A minibinder against a DUF1320 domain-containing protein

The starting design is a 68-residue minibinder that lays its second and third helices across a helical face of a DUF1320 domain-containing protein from Acetobacteraceae.

Starting design: QSASGTAAERHARKKRLRRRRLPRAEELQFLRDSLVDFAEDRWDIYKGLGYKSVDEHVNYIMAEVAAN

Target: MSQYAQLADMREAFGDEELVLVTTPEGQPRETIDASRVNTELVTASAEIDSYLRQRYQMPINGTDPMIARVCCDIARWRLWNRSDVEPSNAVRGGYKDAVAWLKAVNVGNVTLDGEIAINVGTDFSNFVARRPAFVGRGP

The predicted pose of the binder on its target:
């Protein structure tokens, strides 16, 4: 219920070779993905997403926006690399950075989750921040 | 609940435990230490979301993980 992506999503997005690398214990042959390790980080990433969304939406959310699964995967990926002995690549950092940016956009009201039940429909706090333009011709 | 010790002590323990398969309780403690470090690094974000402390944010995440 509170897990927004599965091992299959991680395999589709990043490939088995990376997942074997970041889940293989130190000194062990790199042969198989430790599915338990990946699942732990997916659950953790899902909880982190909830920690952002609970400010705007009733929990649990339905998770219907496809960006939620992508954000979950990018956060879990970064966490798996952070647990490894190797520094995350620019691609891993960029995916994580974009995931956080999307979550912040939800919190300021620039992105709405249409399939979810908002806690405070009339709250303008995030909209006030978004309405301070320096170059505003891009948005609706 | 804050993690035991200073940030340096948490970092040292985390490095020793990286990539090792651990019993569930130790995995949860490793996870908690990682979340504390993460939230300290991103505190501006979580403070803006209304969390009063790193521990409050980490406790929220740990509660959801433990309920899994």
């Amino acid at each position: 219920m509170s897990q927004y992506a599965q091992l299959a999503d991680m395999r589709e997005a990043f490939g088995d070779e990376e997942l074997v690398l970041v889940t293989t214990p130190e000194g062990q042959p790199r042969e198989t993905i430790d599915a338990s390790r990946v699942n732990t980080e997916l659950v953790t990433a899902s909880a982190e997403i909830d920690s952002y969304l609970r400010q705007r939406y009733q929990m649990p959310i339905n998770g219907t926006d496809p960006m939620i699964a992508r954000v979950c995967c990018d956060i879990a990926r970064w966490r798996l690399w952070n647990r490894s002995d190797v520094e995350p690549s620019n691609a891993v950092r960029g995916g994580y950075k974009d995931a956080v940016a999307w979550l912040k956009a939800v919190n300021v009201g620039n992105v709405t989750l249409d399939g979810e039940i908002a806690i405070n429909v009339g709250t303008d706090f995030s909209n006030f921040v978004a309405r301070r333009p320096a170059f505003v011709g891009r948005g609706p | 609940q804050s993690a035991s010790g200073t940030a340096a002590e948490r970092h040292a323990r985390k490095k020793r435990l990286r990539r090792r398969r651990l019993p569930r309780a130790e995995e949860l403690q490793f996870l908690r230490d990682s979340l504390v470090d993460f939230a300290e690094d991103r505190w501006d974000i979580y403070k803006g979301l209304g969390y009063k402390s790193v521990d409050e944010h980490v406790n929220y995440i740990m509660a959801e993980v433990a309920a899994n």

The binder's second helix runs from target Arg83 to Tyr52 and Asn107, while its third follows the target helix from Val43 to Arg54. An arginine-rich loop after the first helix reaches target Asn82 through Asp85. All structures and outcomes here are computed rather than measured, with each swap judged by how a predicted interface scores.

1. Asparagine in place of Ile61 gives a poorer predicted binder. The isoleucine, on the third helix, rests against target Ala47 and Glu48. The variant cannot be placed reliably, but a polar amide is probably a poor substitute for that nonpolar packing.

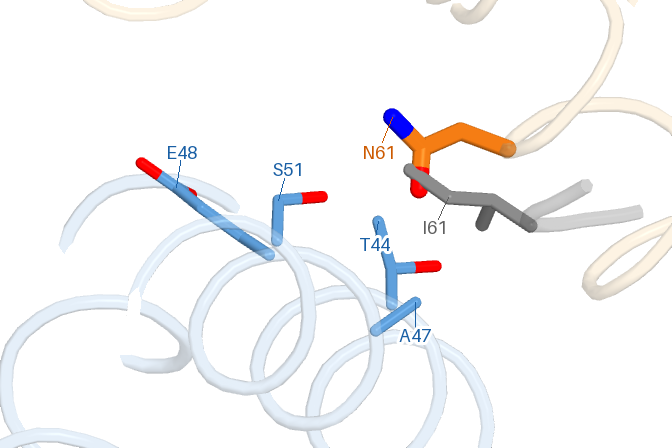
Asparagine (orange) in place of Ile61 (gray), with target Thr44, Ala47, Glu48 and Ser51 in blue. Only one of the repeated predictions is pictured each time, with dashes for its possible hydrogen bonds; the description keeps to bonds found in a majority of the models.

2. With tyrosines in place of both Ile61 and Val65, predicted affinity decreases. Val65 sits one turn along from Ile61, against target Val43 and Thr44. Again the pose is uncertain; two large rings may not fit between these helices.

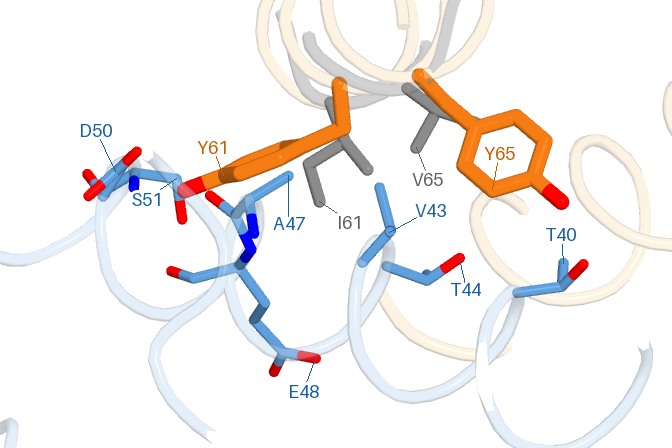
Tyrosines in place of Ile61 and Val65, overlaid on the earlier pose beside target Val43, Thr44, Ala47 and Glu48.

3. Leucine in place of Arg18 and lysine in place of Arg19 leave predicted affinity about the same. Both loop arginines give up hydrogen bonds to the target backbone. Leu18 still touches target Arg83, and Lys19 pairs its backbone with that of target Glu26, which may compensate.

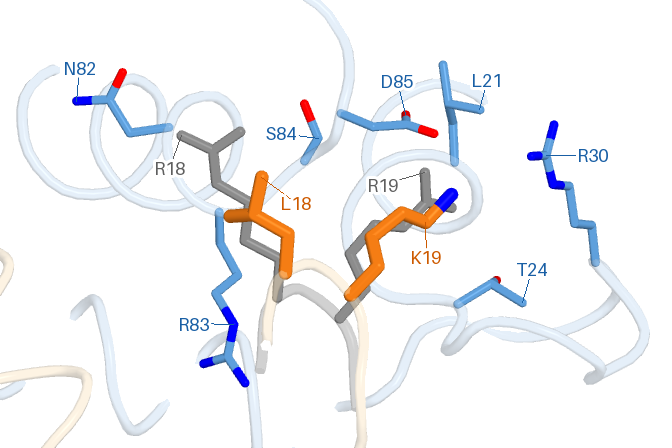
Leucine and lysine in place of Arg18 and Arg19, near target Thr24 and Asn82 through Asp85.

4. Glutamate in place of Arg19 is level with the start by the score. The arginine lies near target Arg30 and the glutamate near target Glu26, so reversing the charge may just exchange one repulsion for another.

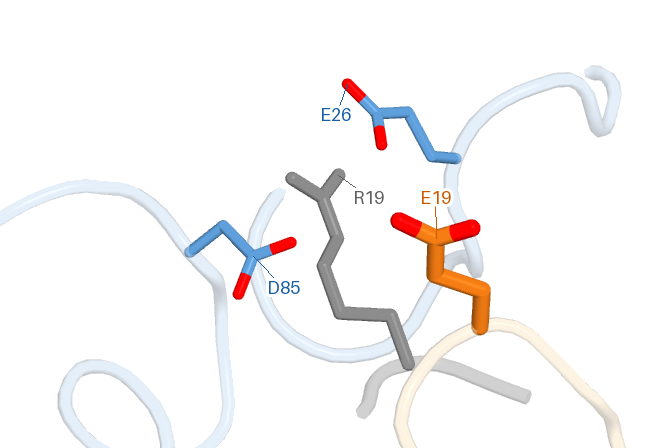
Glutamate in place of Arg19, with the old binder overlaid on the new pose near target Glu26 and Asp85.

5. Arginine in place of Glu64 makes a better predicted binder, which becomes the working design. Either side chain leans from the third helix onto target Ala47 and Asp50. The glutamate puts two negative charges together, whereas the arginine forms a salt bridge with Asp50, the likely source of the gain.

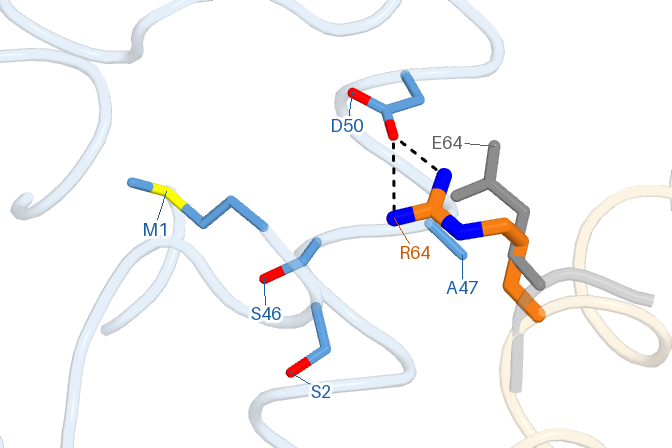
Arginine in place of Glu64, beside target Ala47 and Asp50.

6. Tryptophan in place of Leu49, with leucine in place of His57, is inferior by the score. In the working design, Leu49 ends the second helix against target Tyr52 and Asn107, and His57 hydrogen-bonds to target Ser51. With no dependable pose for the variant, either the added bulk or the missing polar group could be responsible.

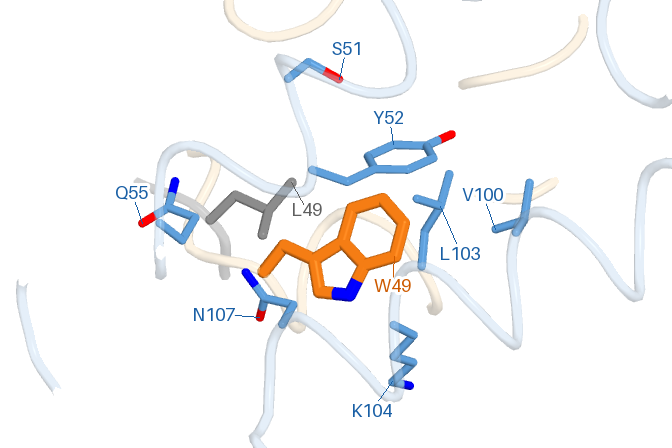
Tryptophan in place of Leu49, among target Tyr52, Gln55 and Asn107.

7. With arginine in place of Lys14 and glycine in place of Arg19, predicted affinity increases, and both are kept. Position 14, on the first helix, has no stable target contact before or after. Gly19 gives up a salt bridge to target Asp85 but makes backbone hydrogen bonds to Glu26 and Arg83, while binder Arg18 gains a salt bridge to target Glu87. Glycine's flexibility may let the loop settle, though the trial does not separate the swaps.

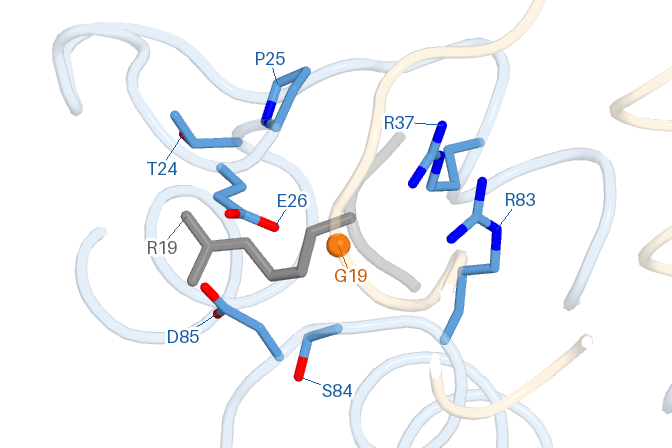
Glycine in place of Arg19, near target Glu26, Arg83 and Asp85.

8. Tyrosine in place of Phe30 and lysine in place of Arg64 give an equivalent predicted binder. Either ring lies against target Arg83, and lysine preserves the salt bridge to target Asp50, suggesting that positive charge is what counts at position 64. Neither swap is kept.

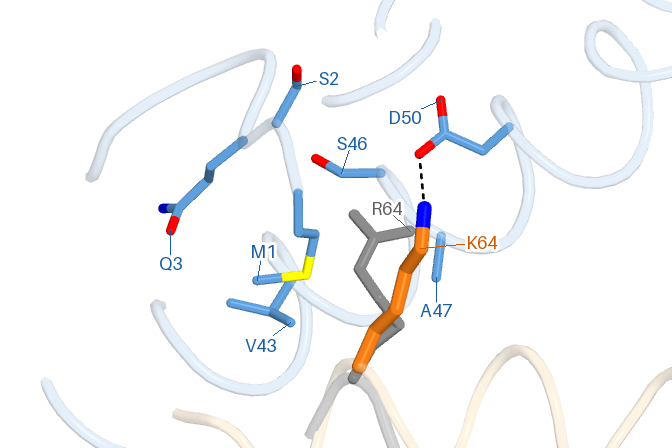
Lysine in place of Arg64, with target Met1, Ala47 and Asp50.

9. Asparagine in place of Gly19, together with valine in place of Asn68, lowers predicted affinity. The binder's last residue touches target Val43 either way. Asn19 loses the backbone bond to target Arg83, and neighbouring Arg18 loses bonds to the backbone of target Trp81 and Asn82. That points to the loop without excluding the valine.

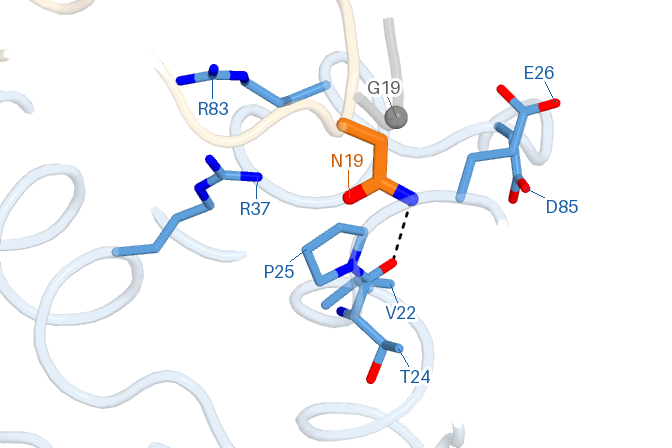
Asparagine in place of Gly19, near target Pro25, Glu26 and Arg83.

10. Isoleucine in place of Leu31 is far superior by the score and joins the working design. Both isomers, on the second helix, only graze target Thr40, Glu41, Thr44 and Arg79, with isoleucine also brushing Arg83, so local contacts hardly explain the gain. Farther off, binder Arg14 now hydrogen-bonds to target Asn82 and forms a salt bridge with Glu87, while the binder loop sheds some hydrogen bonds. The binder may be seated a little differently.

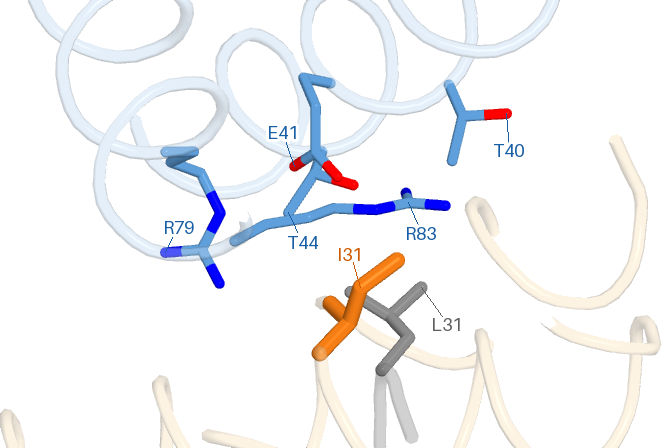
Isoleucine in place of Leu31, facing target Thr40, Glu41, Thr44, Arg79 and Arg83.

11. Arginine in place of Tyr51 makes a far poorer predicted binder. The tyrosine, in the loop before the third helix, lies on target Ser51 and hydrogen-bonds to its backbone. Arginine keeps that bond but brings a probably repulsive charge close to target Arg54. Binder His57 also loses its bond to Ser51, and Arg14 its salt bridge.

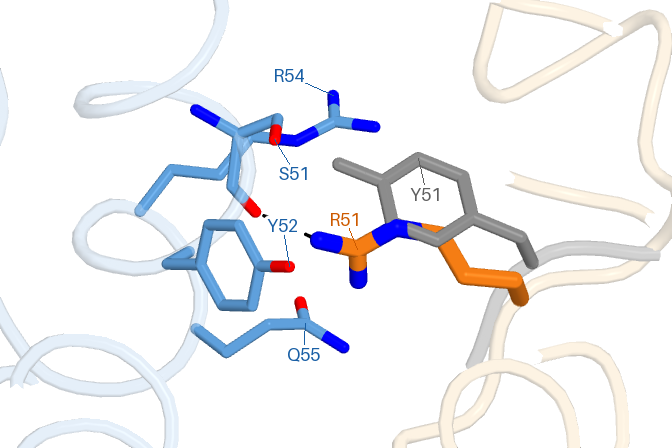
Arginine in place of Tyr51, beside target Ser51, Arg54 and Gln55.

12. With tyrosine in place of Leu49 and glutamine in place of Tyr60, predicted affinity decreases. Tyr49 gains a hydrogen bond to target Asn107 but leaves Tyr52. Gln60 finds no lasting partner where the ring covered target Asp50, Ser51 and Arg54. The lost packing plausibly outweighs the new bond.

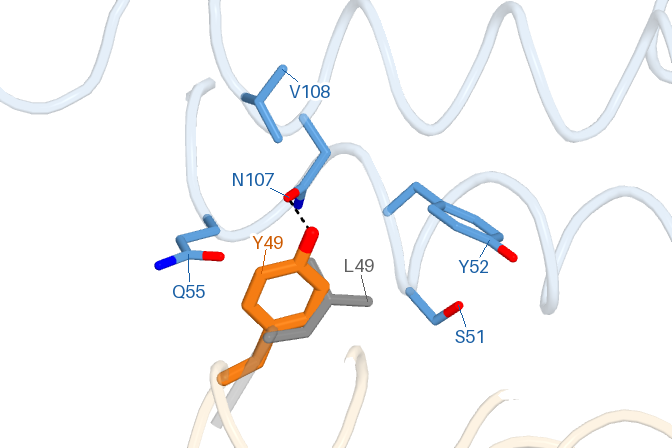
Tyrosine in place of Leu49, among target Tyr52, Gln55 and Asn107.

13. Tyrosine in place of Arg42 makes no real difference by the score and is not kept. By now this second-helix arginine has no consistent target contact, and the tyrosine only skims target Lys97, as expected of a peripheral position.

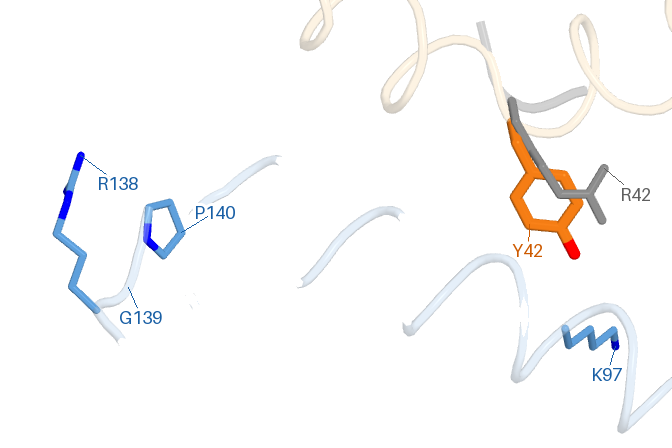
Tyrosine in place of Arg42, with target Lys97 and Arg138 through Pro140.

14. Asparagine in place of Leu49 and isoleucine in place of Gly50 yield a poorer predicted binder. Ile50 reaches target Arg54, but Asn49 abandons the leucine's contacts with target Tyr52, Gln55 and Asn107. Losing that packing is a plausible cause, as is stiffening the loop by removing its glycine.

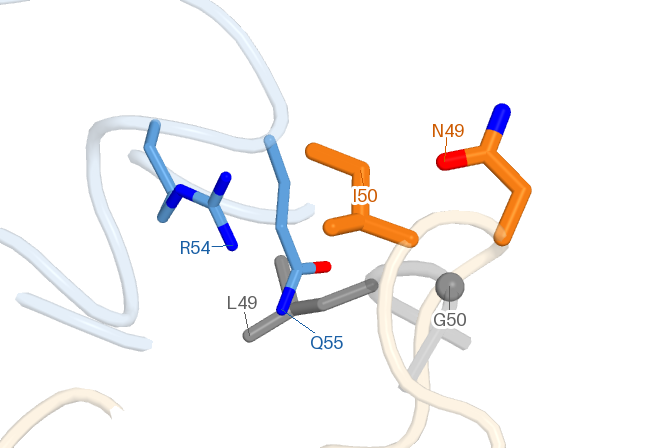
Asparagine and isoleucine in place of Leu49 and Gly50, with the old binder overlaid on the new pose near target Arg54 and Gln55.

15. Phenylalanine in place of Tyr51 is inferior by the score. The ring still meets target Ser51 and now Arg54 too, but cannot hydrogen-bond to the Ser51 backbone. The hydroxyl thus seems useful, although binder Arg14 also lets go of target Asn82 and Glu87.

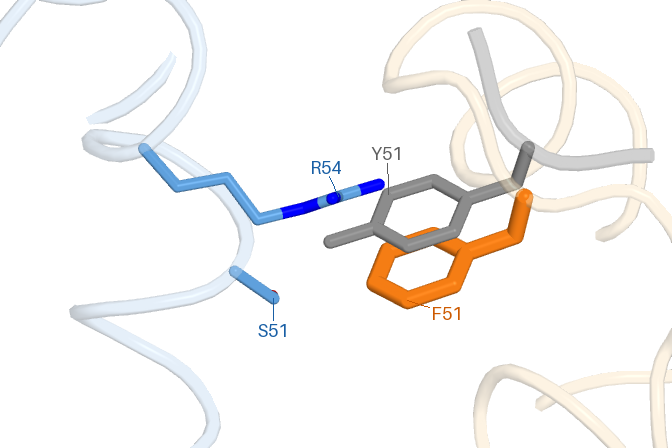
Phenylalanine in place of Tyr51, beside target Ser51 and Arg54.

16. With arginine in place of Leu35, predicted affinity holds about steady, and the working design stays. The leucine, midway along the second helix, rests on target Arg79; arginine instead forms a salt bridge with target Glu48 and a hydrogen bond with Tyr96. Binder Ser34 and His57 lose their bonds to target Arg79 and Ser51, perhaps cancelling the benefit.

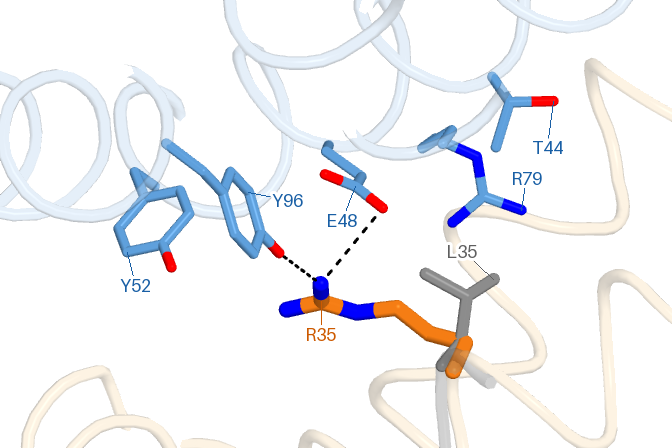
Arginine in place of Leu35, among target Glu48, Arg79 and Tyr96.

17. Aspartate in place of Ile31 sharply decreases predicted affinity. It forms a salt bridge with target Arg83 but sits close to Glu41, and binder Arg14 loses its pairing with target Glu87. Repulsion and the cost of shielding a carboxylate from water may explain why a lightly touching isoleucine does so much better.

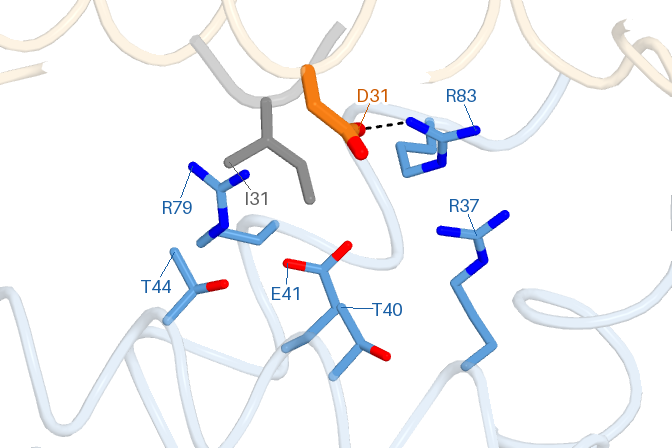
Aspartate in place of Ile31, near target Glu41, Arg79 and Arg83.

18. Asparagine in place of Arg42 and glutamate in place of Asp44 give a better predicted binder, and both are kept. Neither second-helix position holds a target contact before or after. Binder Arg18 adds packing against target Glu87, but the contacts offer no clear explanation.

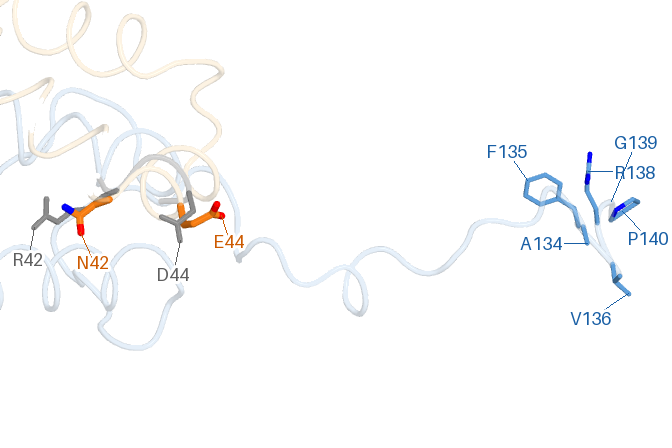
Asparagine and glutamate in place of Arg42 and Asp44, with target Phe135, Val136 and Arg138.

The best design is that of trial 18, far superior to the start by the score and confidently placed on the target. It carries Arg14, Gly19, Ile31, Asn42, Glu44 and Arg64.

Final design: QSASGTAAERHARRKRLRGRRLPRAEELQFIRDSLVDFAEDNWEIYKGLGYKSVDEHVNYIMARVAAN

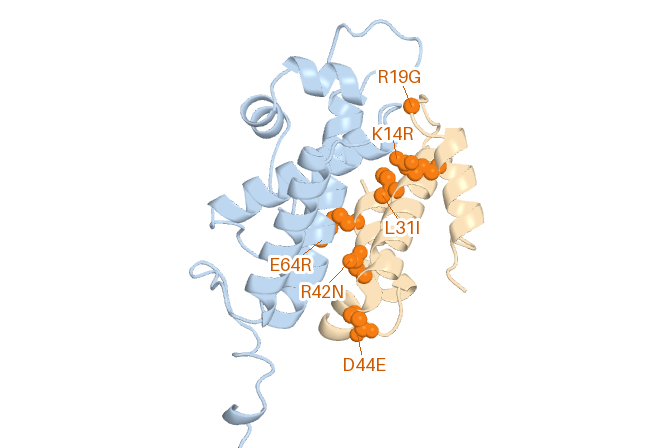
The final complex, with the target pale blue, the binder pale orange and side chains that differ from the start as orange spheres.

Along the target helix from Val43 to Gln55, the predictions favor moderately sized aliphatic side chains at binder positions 49, 61 and 65, tyrosines at 51 and 60, and a hydrogen-bonding histidine at 57. Of these, only 51 and 61 are tested alone. They also favor a positive charge at 64, opposite target Asp50, and isoleucine at 31. Around target Asn82 through Glu87, the preferred arrangement has glycine at binder position 19, with arginines at 14 and 18 reaching Glu87. They weigh against an acid at 31 or 64, arginine or phenylalanine at 51, asparagine at 61, and large rings at 61 and 65 together.